Student: The target is uracil phosphoribosyltransferase from Listeria monocytogenes serotype 4a: MANVHVINHPLVQHKLTIIRDKNTGTKAFRELVDEVATLMAYEITRDMELEDIQVETPLQTTTAKTLTGKKLGIVPILRAGLGMQDGILKLIPAAKVGHVGLYRDHDTLEPVEYFVKLPSDVEERLFIVVDPMLATGGSAIMAIDCLKKRGARNMKFMCLVAAPEGVKALQDAHPDVEIYVAGLDEKLDENGYIRPGLGDAGDRLFGTK

The starting design is a 78-residue minibinder: QDLEEEEEREIMEMADKIVEFIEKKGAEAPPGSDNGKIQKKFMKKMKEILEEFFDNGNYEESQEKLEKLMKEFKKELQ

Predicted starting complex, target first:
């Protein structure tokens, strides 16, 4: 079960602590989520392939490295996932955004897709599925199901905090997907909140109640 | 990041906000209500608006359609 990676970098951990603090206001929260998403994207792209190209410097032509092979896609989950998308796009401006619209069915309480729009080259593209919080895992599982149904083969999941219950659910459903977290928290509580957590990421990102 | 990407981000943020509202208000309905059918009706309309936006729509038109969708949903609340 070694497909879960806690990003222990001291700067990520330091910033996560400020994100968790109930007194951190909306502006600082948004900025820190953006910064952590950038730092995590740096770590999770370590295995990207390089190729040689010729580049002309002011002094000479030389062989240098550029990214090759898979292009990147970002798939934000719900409104809160958009907060992480910005930080990744700053680091990797060539990445394309895929959209998977989900809602929770009133009768079944399960997530259901209502809209999907993906960039080209779905089979070759590396998708980074992002959500600040991995609680029950339901939305993450459904988003990845939607991507796989449309031919996606290369996916990673990234979040700020996760409950062990959500990690296990995602691992069981999609054992091929690497999971990256800044914090693996203690538990999911009876109301579906991650403990110790950081509150509701959507509310804190957008300044709602 | 170009203007088109920013507009897509804004439209999806609006759509997600509307979905959160529909989910919240749906959960307030008493047992035996038609809230499940109402939810599916409005999610289908949402899908149509988003498909039009990504195919050939413009930002301002799609934004107005999303606002009208929210108003229509509020009128149909139980």
């Amino acid at each position: 079960m070694a497909n879960v990676h806690v990003i222990n970098h001291p700067l990520v951990q330091h910033k996560l602590t400020i994100i968790r603090d109930k007194n951190t206001g909306t502006k600082a929260f948004r900025e820190l989520v953006d910064e952590v998403a950038t730092l995590m994207a740096y770590e999770i792209t370590r295995d990207m392939e390089l190729e040689d190209i010729q580049v002309e410097t002011p002094l000479q032509t030389t062989t240098a490295k550029t990214l090759t092979g898979k292009k990147l896609g970002i798939v934000p989950i719900l409104r809160a996932g958009l907060g992480m998308q910005d930080g990744i796009l700053k680091l990797i401006p060539a990445a394309k955004v895929g959209h998977v619209g989900l809602y929770r069915d009133h009768d079944t309480l399960e997530p259901v897709e209502y809209f999907v729009k993906l960039p080209s080259d779905v089979e070759e593209r590396l998708f980074i599925v992002v959500d600040p919080m991995l609680a029950t895992g339901g939305s993450a599982i459904m988003a990845i199901d939607c991507l796989k149904k449309r031919g996606a083969r290369n996916m990673k999941f990234m979040c700020l905090v996760a409950a062990p219950e959500g990690v296990k659910a995602l691992q069981d459903a999609h054992p091929d997907v690497e999971i990256y977290v800044a914090g693996l928290d203690e538990k999911l509580d009876e109301n579906g909140y991650i403990r110790p957590g950081l509150g509701d990421a959507g509310d804190r990102l957008f300044g709602t109640k | 990041q170009d203007l088109e990407e920013e507009e897509e981000r804004e439209i999806m943020e609006m759509a997600d906000k509307i979905v959160e509202f529909i989910e919240k208000k749906g959960a307030e309905a008493p047992p035996g209500s038609d809230n499940g059918k109402i939810q599916k009706k409005f999610m289908k309309k949402m899908k149509e608006i988003l498909e039009e936006f990504f195919d050939n729509g413009n930002y301002e038109e799609s934004q107005e359609k999303l606002e009208k969708l929210m108003k229509e949903f509020k009128k149909e609340l139980q």

Where do they meet?

Tutor: The binder's first helix runs past the target's Leu78, Arg79, Leu82 and Asp86. Its second lies against strands bearing His99, Tyr103, Tyr114 and Phe115, and reaches the loop at His106 and Asp107. All structures and binding effects here are model predictions, and experiments might show otherwise.

Student: Taking that design as the parent, what does Arg9Thr+Ala15Asn+Met46Ser do?

Tutor: It is predicted to destabilize the complex. Binder Arg9 forms a salt bridge with target Asp86 and a hydrogen bond to the backbone of Leu82; threonine trades these for a hydrogen bond to Gln85. Asn15 gains a hydrogen bond to target Tyr114, but Ser46 hardly reaches that ring, which methionine covers. The new bonds may not repay the lost charge pair and packing, though the mutations can't be judged separately.

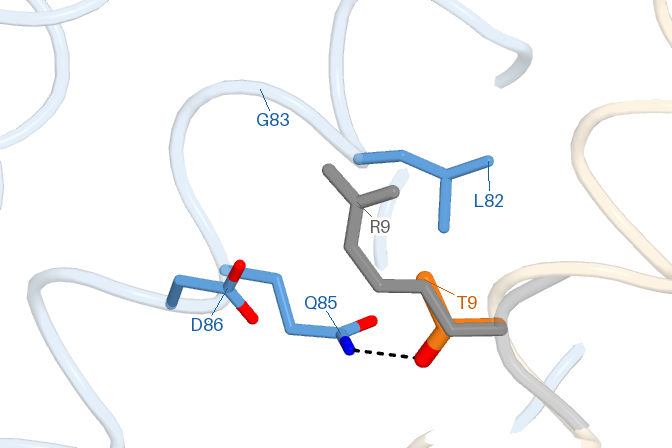
Arg9Thr near target Leu82, Gln85 and Asp86, with the old side chain gray, the new one orange and target residues blue. The close-ups each come from a single predicted structure, whose polar contacts are dashed; only those that persist from model to model count as bonds in the text.

Student: What about Glu13Met+Phe21Tyr+Glu23Arg?

Tutor: The modelled interaction gets weaker. In the first helix, Met13 keeps contact with target Leu82 and Phe206 but leaves Arg79, while position 21 has no lasting partner either way. Arg23 loses the glutamate's hydrogen bond to the backbone of target Arg104, and binder Asp16 and Glu20 lose their polar links to Arg79. Removing acids near two target arginines is a plausible cause.

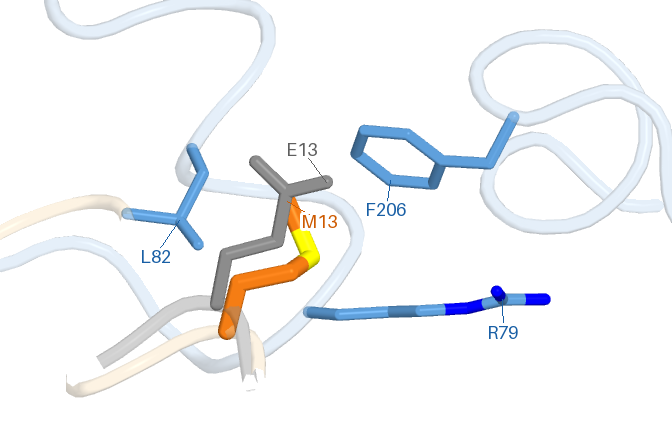
Glu13Met with target Arg79, Leu82 and Phe206.

Student: And Arg9Lys?

Tutor: Predicted stability is about the same. Lysine misses the hydrogen bond to the target's Leu82 backbone, but still lies against Leu82 and pairs with Asp86. A long, positive side chain seems sufficient here.

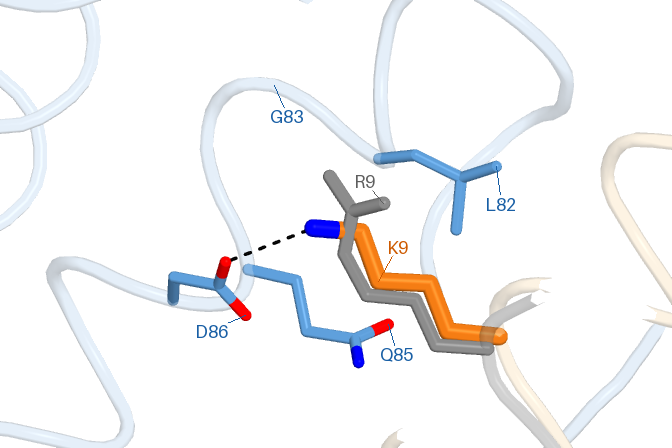
Arg9Lys with target Leu82, Gln85 and Asp86.

Student: Does Glu61Lys change anything?

Tutor: The modelled interaction is essentially unchanged. Position 61 is in the binder's third helix, where neither side chain has steady contact with the target.

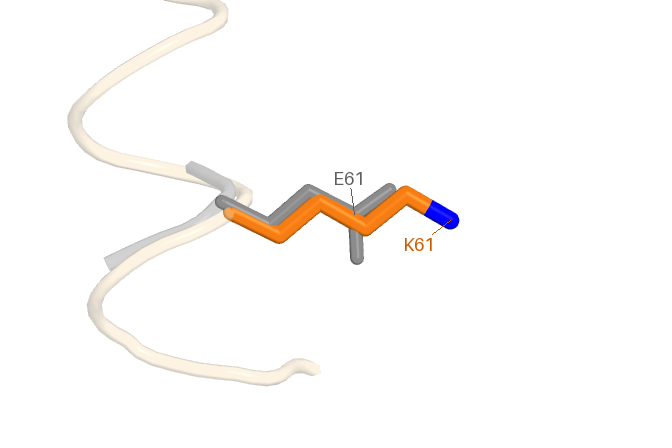
Glu61Lys, with no target residue close enough to draw.

Student: How does Gly26Leu fare?

Tutor: It is predicted to stabilize the complex, so this mutant becomes the parent. The contacts don't explain why, since both residues only graze target His106. Leucine favors a helix more than glycine does, so it might steady the binder's first helix.

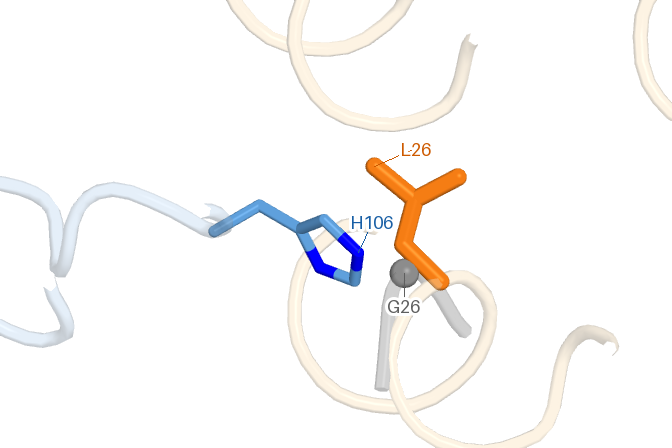
Gly26Leu beside target His106.

Student: What happens with Phe54Thr?

Tutor: The modelled interaction weakens. From the second helix, Phe54 rests against target His99, Phe115 and Lys117, and the smaller threonine no longer reaches His99. The first helix gains some contacts, including a salt bridge from Glu5 to target Lys96, and loses others. I infer that this patch needs the ring's broad surface.

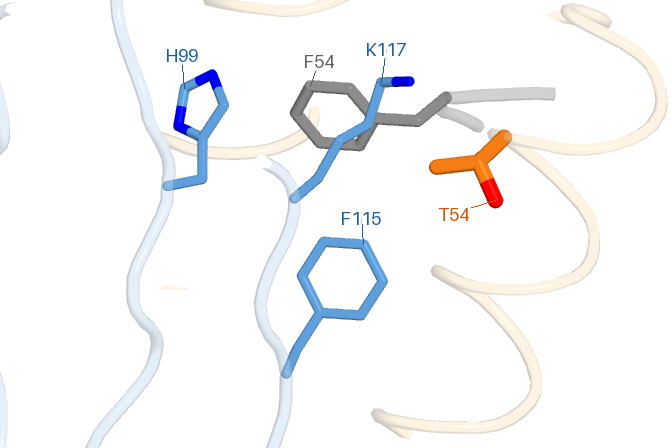
Phe54Thr with target His99, Phe115 and Lys117.

Student: And Glu8Asp?

Tutor: There is no real shift in predicted stability. Either acid in this first-helix position just brushes target His99, so shortening it gives up little. Binder Met12 picks up contact with target Leu78, without evident benefit.

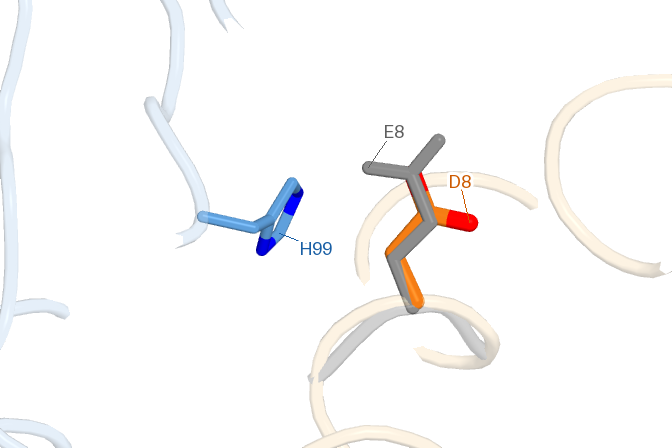
Glu8Asp beside target His99.

Student: What does Arg9Lys do now that the parent carries Leu26?

Tutor: Again the modelled interaction holds level. Lysine keeps the salt bridge to target Asp86 and the contact with Leu82, which again suggests that the backbone hydrogen bond is dispensable.

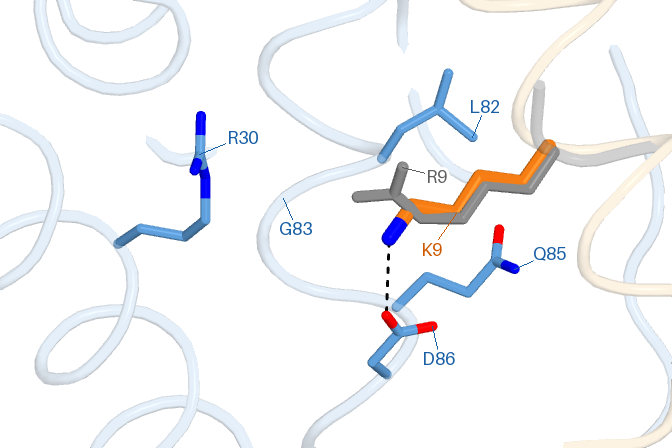
Arg9Lys with target Leu82, Gln85 and Asp86.

Student: How about Glu13Arg?

Tutor: Predicted stability stays about where it is. In this parent, Glu13 lies against target Leu82 and Phe206, and arginine does likewise, presumably through its hydrocarbon stem. Binder Lys40 loses a salt bridge to target Asp107 at no apparent net cost. So position 13 need not be acidic, which cautions against blaming Glu13Met for the earlier result.

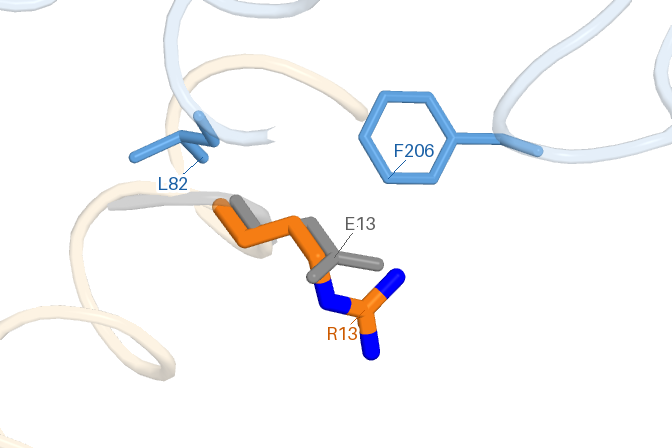
Glu13Arg with target Leu82 and Phe206.

Student: What comes of Glu8Trp+Glu13Ala+Met43Glu?

Tutor: This mutant is predicted to destabilize the complex severely. Trp8 gains contact with target His99 and Phe115, but binder Met12 loses His99. Ala13 scarcely reaches the target, and binder Glu20 loses its salt bridge to Arg79. In the second helix, Glu43 puts a charge against target Tyr103, Val112 and Tyr114, replacing a methionine well suited to aromatic rings. Stripping water from that charge could be costly, but the other mutations may share the blame.

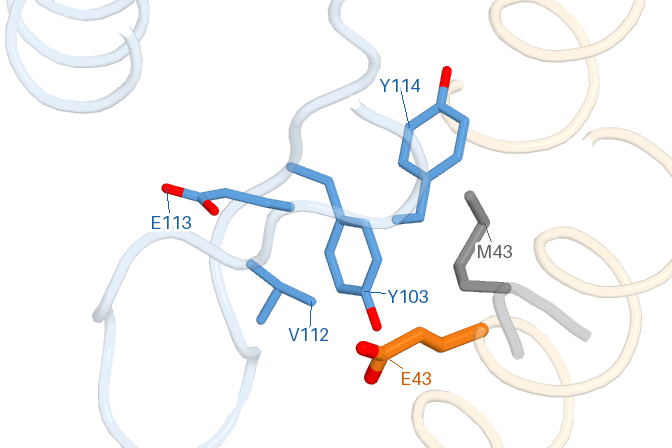
Met43Glu with target Tyr103, Val112 and Tyr114.

Student: And Ala15Ser?

Tutor: It makes little difference to the modelled interaction. Both small side chains sit at the fringe of target Tyr114. Binder Glu8 gains a hydrogen bond to target His99, but the parent stays as it is.

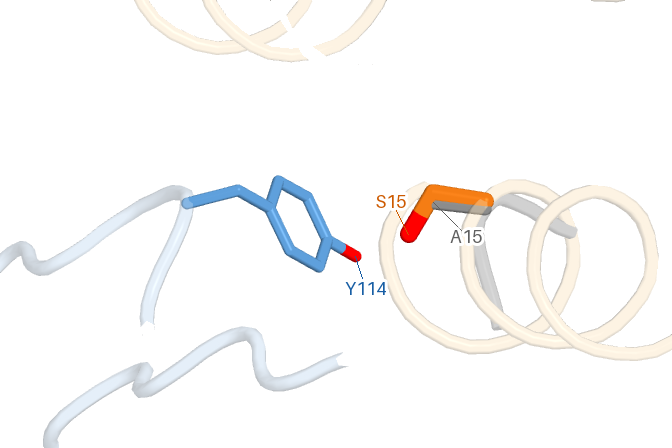
Ala15Ser beside target Tyr114.

Student: What does Glu13Asp+Asp16Gln+Lys40Arg do?

Tutor: The modelled interaction gets stronger, and all three mutations pass into the parent. Asp13 gives up target Phe206 but forms a salt bridge with Arg79, while binder Glu20 loses its own. Gln16 still lies against target Leu78 and Arg79, but swaps a hydrogen bond to the Arg79 backbone for bonds to the Leu102 backbone and Tyr114. Its longer amide can both donate and accept, which probably suits that gap. Arg40 keeps lysine's salt bridges to target Asp105 and Asp107. No single mutation can be given the credit.

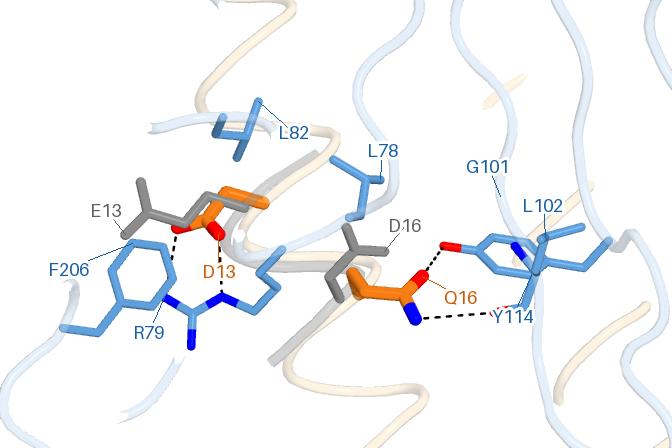
Asp16Gln and Glu13Asp with target Leu78, Arg79, Leu82, Leu102, Tyr114 and Phe206.

Student: How does Gln16Met+Gly36Ala+Gln39Met compare?

Tutor: The modelled interaction becomes far weaker. Met16 touches target Leu78, Arg79 and Leu82 but loses both hydrogen bonds. In the second helix, Ala36 adds contact with target Asp107. Gln39 bonds to the backbone of target Arg104 and His106, whereas Met39 retains only a contact with Tyr103. Methionine is near glutamine in size, so the missing amides are the likely problem.

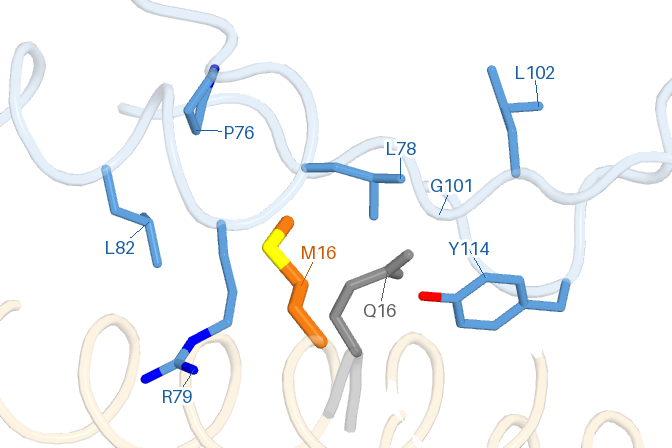
Gln16Met with target Leu78, Arg79, Leu82, Leu102 and Tyr114.

Student: What about Gln39Ser+Leu50Trp+Phe54His?

Tutor: It is predicted to destabilize the complex greatly, and its placement is too uncertain to describe new contacts. In the parent, Leu50 sits against target Tyr114 and Phe115, next to Phe54. Tryptophan might crowd that patch, histidine is more polar than phenylalanine, and serine may be too short to replace Gln39, but these are guesses.

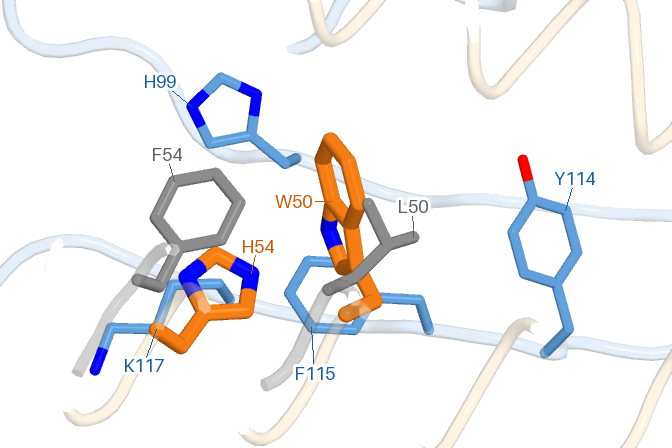
Phe54His and Leu50Trp, laid onto the parent's pose, with target His99, Tyr114, Phe115 and Lys117.

Student: And Gln39Ser alone?

Tutor: Even alone, it makes the modelled interaction much weaker. Serine holds no steady contact, losing glutamine's backbone hydrogen bonds and its fit against target Tyr103, Asp105 and His106. Binder Gln16 also loses its bond to target Leu102. With the methionine mutant, this suggests position 39 needs both reach and a polar tip. It could also account for much of the previous result, leaving Trp50 and His54 unjudged.

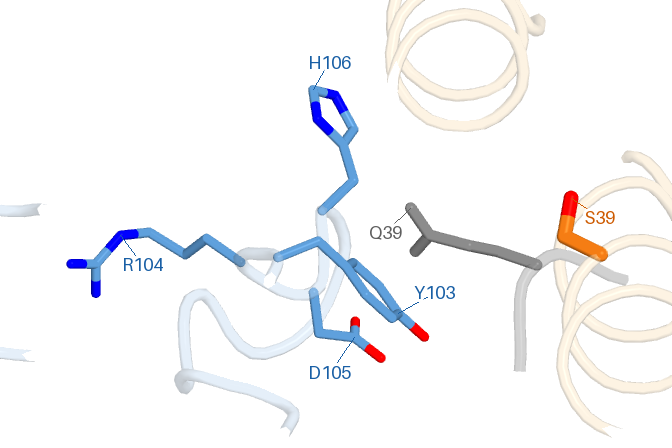
Gln39Ser with target Tyr103, Arg104, Asp105 and His106.

Student: What does Arg9Gln+Glu23Leu+Ala27Ile do?

Tutor: A large destabilization is predicted. Gln9 stays against target Leu82 and bonds to Gln85, but has no charge to pair with Asp86. Leu23 loses the contact with target Tyr103 and the hydrogen bond to the Arg104 backbone. Ile27, like alanine, only skims target His106. Polar links vanish at both ends of the first helix, and either loss could matter.

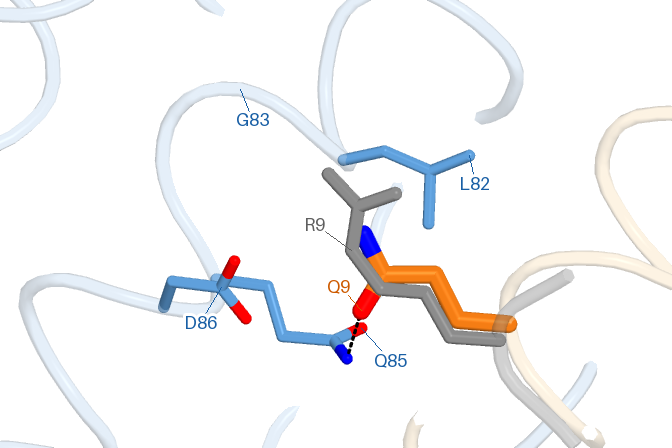
Arg9Gln with target Leu82, Gln85 and Asp86.

Student: Which design comes out best overall?

Tutor: The one carrying Glu13Asp+Asp16Gln+Gly26Leu+Lys40Arg. Its interface is confidently modelled, and it is predicted to form a more stable complex than the starting design: QDLEEEEEREIMDMAQKIVEFIEKKLAEAPPGSDNGKIQRKFMKKMKEILEEFFDNGNYEESQEKLEKLMKEFKKELQ

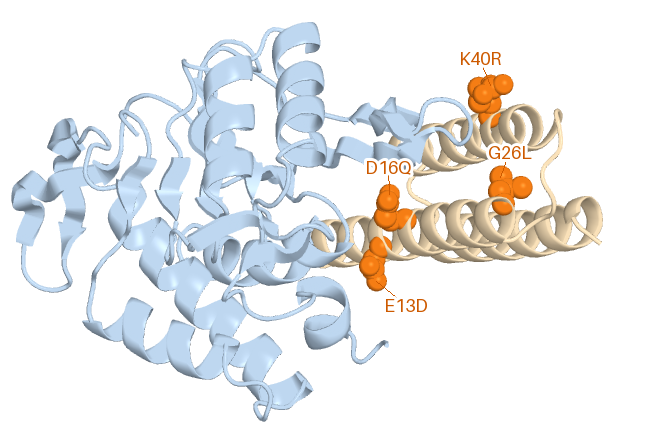
The final complex, with the target pale blue, the binder pale orange and side chains that differ from the start as orange spheres.

Student: So what does this target want from a binder?

Tutor: Most clearly, the predictions favor glutamine at binder position 39, bonding to the backbone of target Arg104 and His106, and a large ring like Phe54 against target His99 and Phe115. Shrinking either is unfavorable. They also favor leucine over glycine at 26, for reasons the contacts leave open.

With less certainty, because these were changed in groups, they favor arginine or lysine at 9 for target Asp86, Asp13 for Arg79, Gln16 for Leu102 and Tyr114, and Glu23 for the Arg104 backbone. Arg40 suits target Asp105 and Asp107, while nonpolar Met43, Met46 and Leu50 cover Tyr114 and its aromatic neighbors.

Small changes at binder positions 8 and 15, and a charge reversal at 61, appear tolerated. The predictions argue against replacing hydrogen-bonding side chains with greasy ones at 16, 23 or 39, dropping the positive charge at 9, or placing a charge against the target's tyrosines at 43.